# Mutations in a minibinder against a ComF family protein

A helical tyrosine, set among histidines, lysines and arginines, is the most distinctive residue of this site on a ComF family protein from Porphyromonas. The binder was a 71-residue miniprotein with two helices. Every structure and outcome here reflects a model's prediction of the interface, with nothing measured at the bench.

Target sequence: MSIRTYRYVPPRRWQTYLKACLEILYPQYCPVCHHLLAPEMEGICPDCLLSLPLYHDKLLHAADRLEGGVFPFDQLLAGYQFSRNNAVQEVVHSIKYQRNRALGITLGRVLAHRFALSPARYDLLIPIATHPKREALRGYNQAEAIARGVSMASGIPVAKETLIRNGRHSQTMLGREDRLRSMVGAFSLSRDVPAEGSRLLLVDDVLTTGATLVAAADTLALTAPESLTALVLAVDE

Starting binder sequence: EDYDLDDIDDMFKFSKEVLENAGGGIFAAMKKIKRSGNDSPAKKEILKILNKALNAVEDALEELDELDDRQ

Co-folded model of the target and the binder:
């Protein structure tokens, strides 16, 4: 089974000029301070980026939020503290509702630097699949944008399609006695199955209950990874 | 799009679409209001009301996703 991946390729000079022309016609505003962004700014002004509330490491016990007792990750890496009415919420809303893919990519690069992510430590980025109906409405996958930014800064490849979100018919075929448990059977492996013994980074945008991440991790465990790390942009406590 | 609301998959799809569009509309309104030059005290209260509505839409979408996954 072959696995499809991609790596970042820097834009050519003419693509840089085209982007600048489009930004004159379609101005970009910072999602936090709402000021006009200069063309070279990447979706957020530097001062607002530096002011975002960071998530603190001592919440590695955030796995205690996961009822059932089993934490399927070797590590949780989380960038920011999400709360109602804070600047991180405004950033997340811009990524979700403004189709601000560039901001997602920028924050992915920031996370890669913050956590010193590299191919020496990790083999593959796996963006979590969203519900297909919601992805179609938004026009892109937020976790994929974040994973692309991480790849750009770290050189770790991104899997194109490792996980797919099951529809109701797929879940019926996986067994009915477990359907009352949270998201058991919510994911299936797809075309790009990681090699046994890979060191995997599962990427998501916001950790809330953790049910989605656990379901995806349980599915990825079938591939016998050497390690499984969750990487999230923000934690909602 | 035409949904067959006797089909449970279409019922989920329609409901999520309505809520996603409502969230997008609330966010767009908040963005335009934030950029306004009018700094009336009412501006802050309007934004607070709209953000509360946006939070409720997001909570409802999460609940719909969980329900859909259990089917």

Each step was made in, and compared with, the reference, meaning the best design so far. The first reference was the starting binder, which the model could not place on the target with confidence. All mutations were in the binder, and residues numbered above 71 always belong to the target.

1. Glu62→Arg left the ranking essentially unchanged. This charge reversal in helix 2 gave no more reliable a placement than before, so there were no contacts to compare. The starting binder remained the reference.

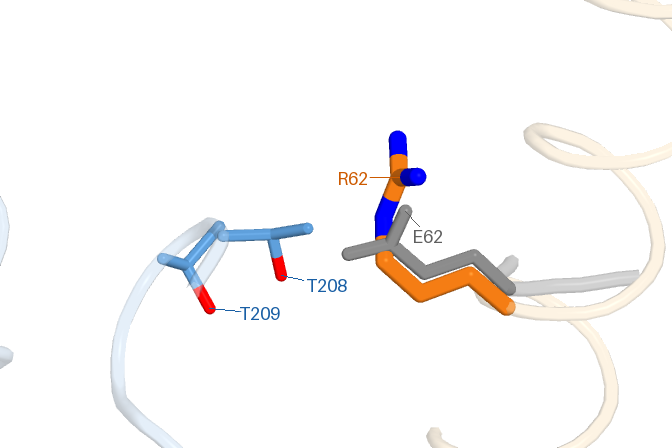
Binder Glu62→Arg is shown with target Thr208 and Thr209, with the old side chain gray, the new one orange and the target's residues blue. Only one of the repeated predictions is pictured each time, with dashes for its possible hydrogen bonds; a bond that most other predictions lack is treated as absent in the text.

2. Lys13→Asp + Glu58→Asp ranked far better and became the reference. The binder now had a defined position. In helix 1, Asp13 lay against target Lys133 and formed a salt bridge with Arg168, while in helix 2, Asp58 hydrogen-bonded to target His93 and Tyr97. An acid plausibly suited the basic patch better than lysine, and the shorter side chain at 58 may have set its carboxylate at a better distance from the rings. Neither mutation was tested alone.

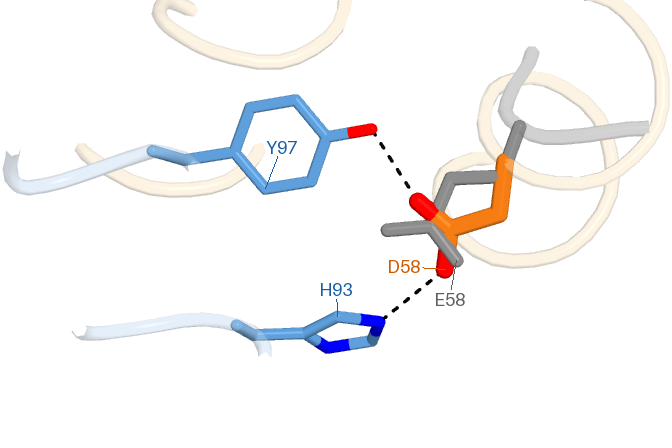
Binder Glu58→Asp is shown with target His93 and Tyr97.

3. Lys34→Asn + Asp69→Gln was predicted to weaken binding. In helix 1, Asn34 hydrogen-bonded to target His34 but lacked the lysine's salt bridge to Glu90. In helix 2, Gln69 gave up a hydrogen bond to target His131 and a salt bridge to Arg165, meeting Ala211 and Thr212 instead. Lost charge pairing was a likely cost, although the binder also shifted and other contacts changed.

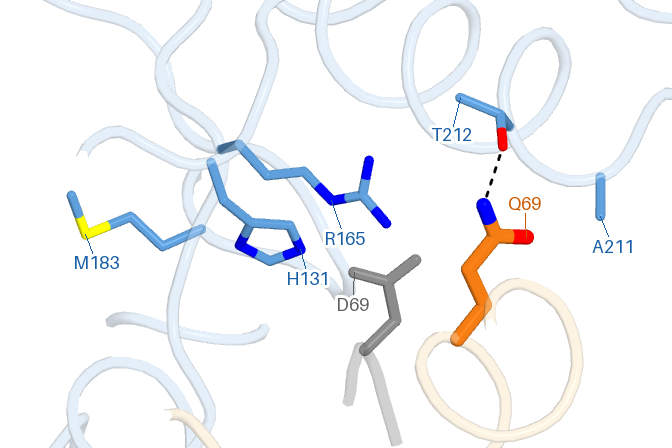
Binder Asp69→Gln is shown with target His131, Arg165, Ala211 and Thr212.

4. Asp68→Glu + Gln71→Trp made little difference to predicted binding and was not kept. Late in helix 2, Glu68 stayed against target His131 and hydrogen-bonded to it, but lost the salt bridge to Arg168. The terminal Gln71 had only grazed target Gln171, and tryptophan found no lasting partner, so its large ring apparently went unused.

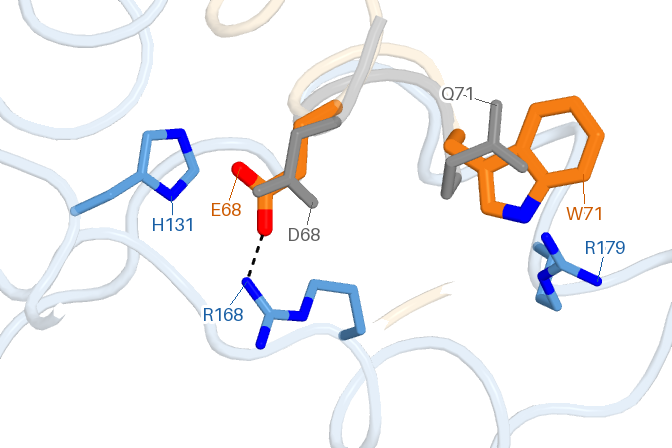
Binder Asp68→Glu + Gln71→Trp is shown with target His131, Arg168 and Arg179.

5. With Glu20→Met + Lys34→Leu, the design was less likely to bind, by the model. Both helix 1 positions kept their packing, Met20 against target Arg134, Leu137 and Arg138, and Leu34 against target His34. Gone were the salt bridges from Glu20 to Arg134 and Arg138, and from Lys34 to Glu90. This suggested that packing on the same residues could not replace charge pairing at one or both positions.

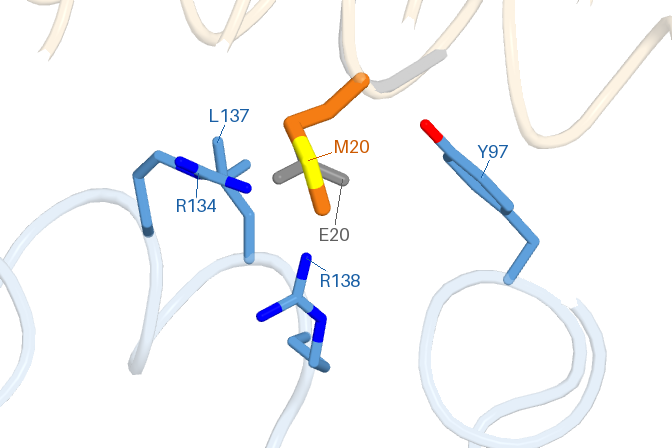
Binder Glu20→Met is shown with target Arg134, Leu137 and Arg138.

6. Tyr3→Arg + Asn55→Arg was predicted to destabilize the complex. In the binder's opening loop, a hydrogen bond from Tyr3 to target Lys133 gave way to a positive charge beside that lysine, probably a repulsive pairing. In helix 2, Arg55 left the asparagine's partners, target Arg84 and Gln89, to lie against Phe82 and pair with Asp236. Binder Asp59 also lost its salt bridge to Arg84.

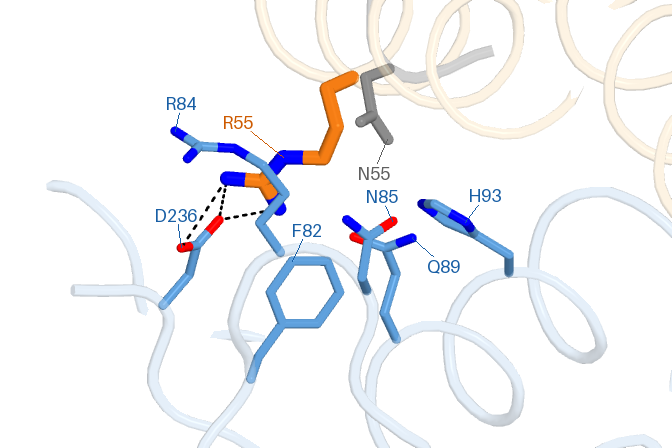
Binder Asn55→Arg is shown with target Phe82, Arg84, Gln89 and Asp236.

7. Lys16→Tyr was predicted to strengthen binding and was carried forward. The helix 1 lysine had rested on target Arg134 with its charge close to Arg168. Tyrosine packed against both Lys133 and Arg134, while binder Asp68 gained a hydrogen bond to His131 and Gln71 met Arg168. A neutral aromatic ring can lie along basic side chains without repelling them, which probably explained the gain.

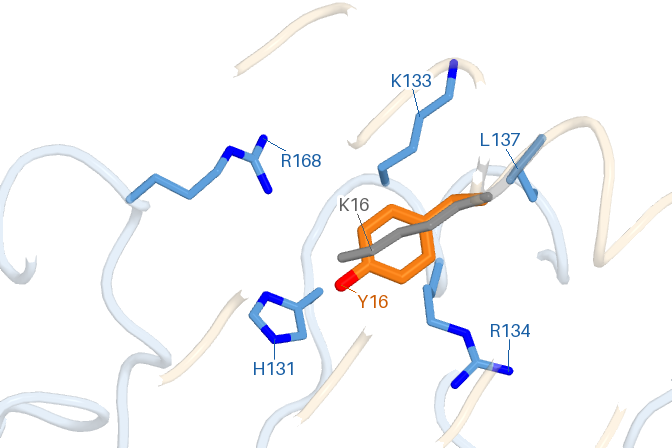
Binder Lys16→Tyr is shown with target Lys133, Arg134 and Arg168.

8. Tyr16→Leu + Leu54→Gly ranked worse. Leu16 still reached target Lys133 and Arg134, but glycine in helix 2 abandoned the packing of Leu54 against His93 and Tyr97. Binder Asp65 and Asp68 also lost contacts. The missing side chain at 54, together with glycine's tendency to loosen helices, seemed the likelier cause, though the step did not isolate it.

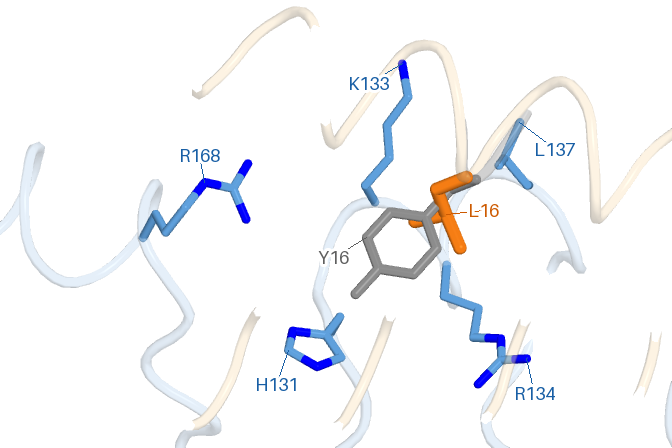
Binder Tyr16→Leu is shown with target Lys133 and Arg134.

9. Phe12→Gly + Glu20→Ile, both in helix 1, was predicted to diminish binding. The phenylalanine had leaned on target Arg168, which glycine hardly reached. Ile20 settled against target Lys96 and Tyr97, giving up the salt bridges to Arg134 and Arg138, and binder Asp13 lost its pairing with Arg168. Removing either the ring or the charge could have been responsible.

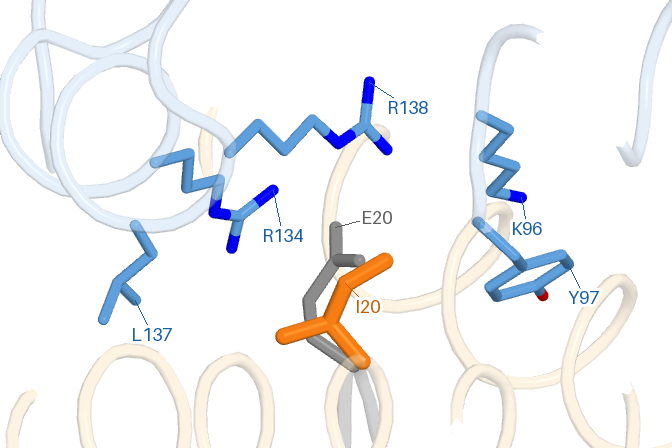
Binder Glu20→Ile is shown with target Lys96, Tyr97, Arg134 and Arg138.

10. Tyr16→Ile + Glu20→Tyr ranked about level with the reference, which stayed in place. Ile16 touched target Arg134 but no longer Lys133. Tyr20 lacked the glutamate's salt bridges, yet it packed against target Tyr97, Leu137 and Arg138 and hydrogen-bonded to the backbone of Lys96. An acid at 20 thus appeared replaceable when another side chain offered enough in return.

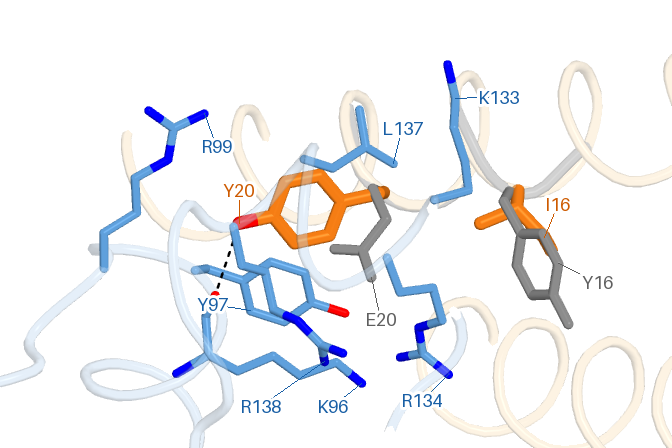
Binder Tyr16→Ile + Glu20→Tyr is shown with target Lys96, Tyr97, Lys133, Arg134, Leu137 and Arg138.

11. Asp59→Pro made binding less likely, by the model. The salt bridge from this helix 2 position to target Arg84 disappeared, and neighbouring binder Asp58 lost its hydrogen bonds to His93 and Tyr97. Proline has no backbone amide hydrogen and may have distorted the helix. New contacts from binder Asn55, Val57 and Asp58 evidently did not compensate.

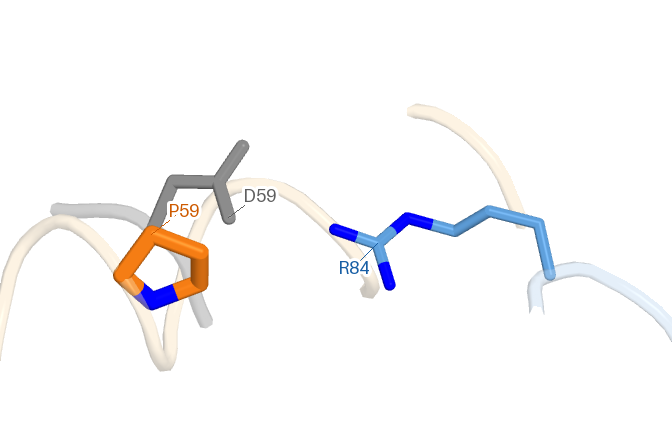
Binder Asp59→Pro is shown with target Arg84.

12. Glu20→Arg + Phe27→Ile was predicted to destabilize the complex severely. Arg20 hydrogen-bonded to the backbone of target Tyr97, but replaced the glutamate's salt bridges with a positive charge near Arg99 and Arg138. Further along helix 1, Ile27 retained the phenylalanine's contacts with target His93, Tyr97 and Gln98 and lost Ser94. Repulsion at 20 was the most plausible cause, although a contribution from 27 could not be excluded.

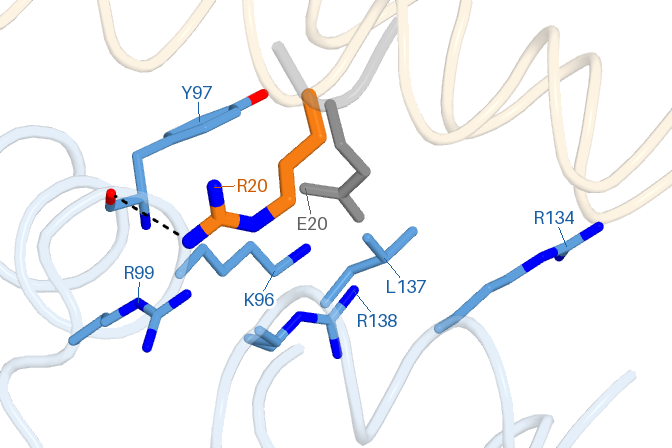
Binder Glu20→Arg is shown with target Tyr97, Arg99, Arg134 and Arg138.

13. Gly24→Ser + Asp68→Arg was predicted to boost binding, and both mutations entered the reference. In helix 1, Gly24 had only brushed target Tyr97, whereas serine hydrogen-bonded to its backbone. Arg68 still lay against target His131, but without the aspartate's hydrogen bond or its salt bridge to Arg168. Binder Phe12, Asp13 and Gln71 also lost contacts with Arg168. The serine's bond may have helped, but the contacts did not fully explain the result.

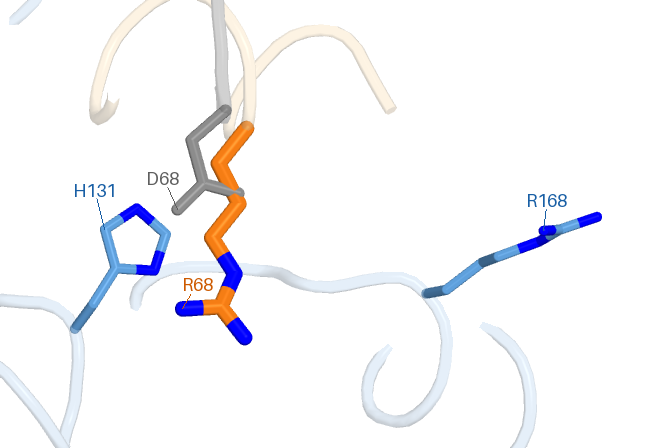
Binder Asp68→Arg is shown with target His131 and Arg168.

14. Gly23→Leu ranked far worse. The leucine, in helix 1, packed against target Tyr97, which glycine had scarcely touched. However, binder Ser24 lost its hydrogen bond to that tyrosine, Phe27 lost its packing on it, and Asn51 lost its bond to Gln89. The glycine probably left room for a close approach that the larger side chain obstructed.

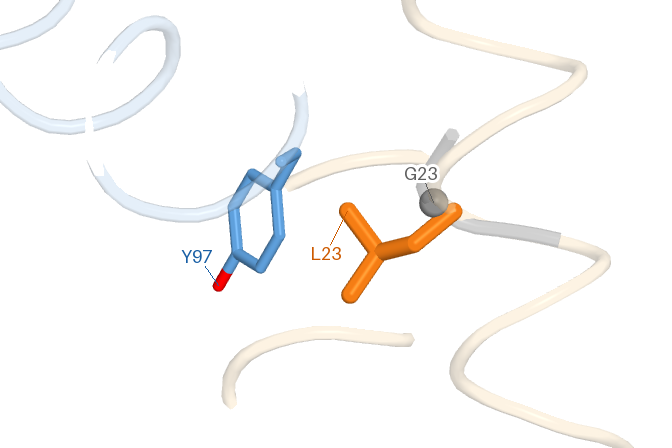
Binder Gly23→Leu is shown with target Tyr97.

15. After Glu1→Lys + Phe27→Leu, predicted binding was much the same, and the reference was retained. The binder's first residue lost its salt bridge to target Lys133. Leu27 lost Ser94 but held on to His93, Tyr97 and Gln98, while binder Leu61 gained contact with Tyr97. Neither the terminal charge pair nor an aromatic ring at 27 seemed essential.

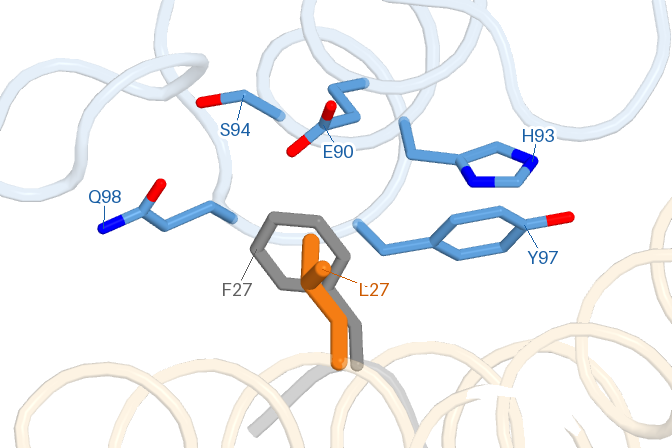
Binder Phe27→Leu is shown with target His93, Ser94, Tyr97 and Gln98.

16. Leu61→Trp + Asp65→Trp left the design far less likely to bind, by the model. In helix 2 of the reference, Leu61 rested on target Arg134, while Asp65 paired with that arginine and touched His131. With the tryptophans, the binder could no longer be placed reliably. Bulky rings one turn apart may have crowded the interface, besides removing a complementary charge.

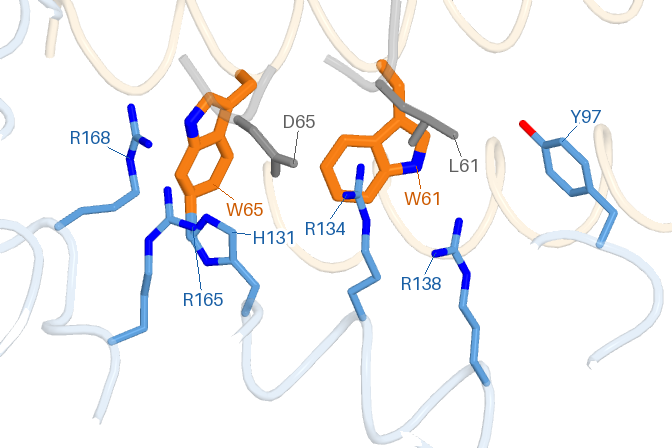
Binder Leu61→Trp + Asp65→Trp is shown with target Tyr97, His131 and Arg134.

17. Asp59→Pro + Glu66→Phe was predicted to weaken binding. As in step 11, the salt bridge to target Arg84 vanished, along with the hydrogen bonds from binder Asp58 to His93 and Tyr97. Later in helix 2, Phe66 exchanged a hydrogen bond to target Thr209 for packing against Ala211. Proline alone had already ranked worse, so the phenylalanine could only be said not to have rescued it.

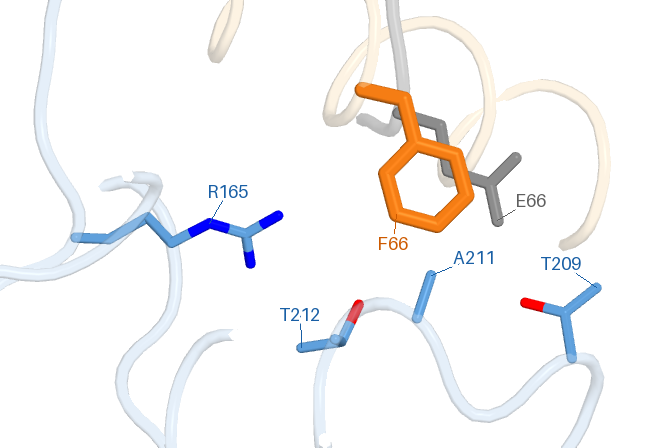
Binder Glu66→Phe is shown with target Thr209 and Ala211.

18. Asp69→Ile was predicted to diminish binding. Isoleucine fitted against target Arg165, Ala186 and Thr212, but could supply neither the hydrogen bond to His131 nor the salt bridge to Arg165. Binder Asp65 took up a pairing with Arg165, apparently without making up the loss. Together with the glutamine of step 3, this pointed to a preference for a carboxylate at 69.

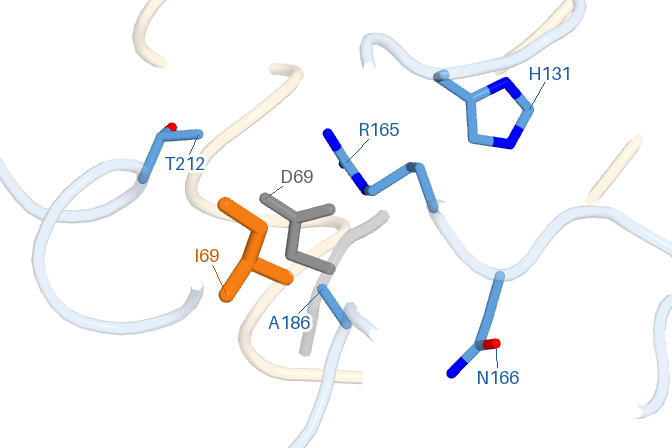
Binder Asp69→Ile is shown with target His131, Arg165, Ala186 and Thr212.

The best design overall was the reference from step 13. It carried Lys13→Asp + Lys16→Tyr + Gly24→Ser + Glu58→Asp + Asp68→Arg, ranked far better than the starting binder and had a confidently predicted interface.

Final binder sequence: EDYDLDDIDDMFDFSYEVLENAGSGIFAAMKKIKRSGNDSPAKKEILKILNKALNAVDDALEELDELRDRQ

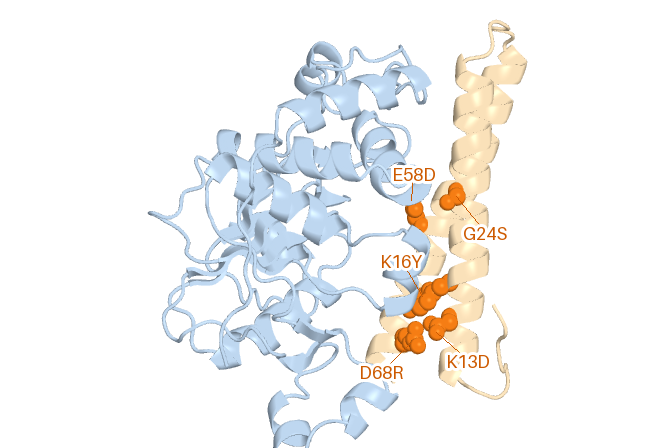
The whole final complex is shown with the target pale blue, the binder pale orange and the side chains that differ from the start as orange spheres.

The predictions favored a binder that fitted closely around target His93 and Tyr97. On the binder, this meant a short hydrogen-bonding acid at 58, leucine at 54, and phenylalanine or leucine at 27. Glycine at 23 appeared to leave the necessary room, with serine at 24 reaching the target backbone.

Against the target's basic residues, they favored binder acids at 13, 59, 65 and 69, leucine at 61, and an uncharged packing residue such as tyrosine at 16. Glutamate suited position 20, with tyrosine a possible alternative, while Lys34, Asn51 and Asn55 supplied polar partners around target Gln89 and Glu90. Many of these preferences rested on paired mutations or contacts alone, and the most direct evidence came from positions 16, 23, 59 and 69.

The predictions argued against bulk at binder position 23, tryptophans at 61 and 65 together, proline at 59 and loss of the acid at 69. Positive charge looked unfavorable at 3, 13, 16 and 20, where it faced the target's own, although it was accommodated at 1 and 68.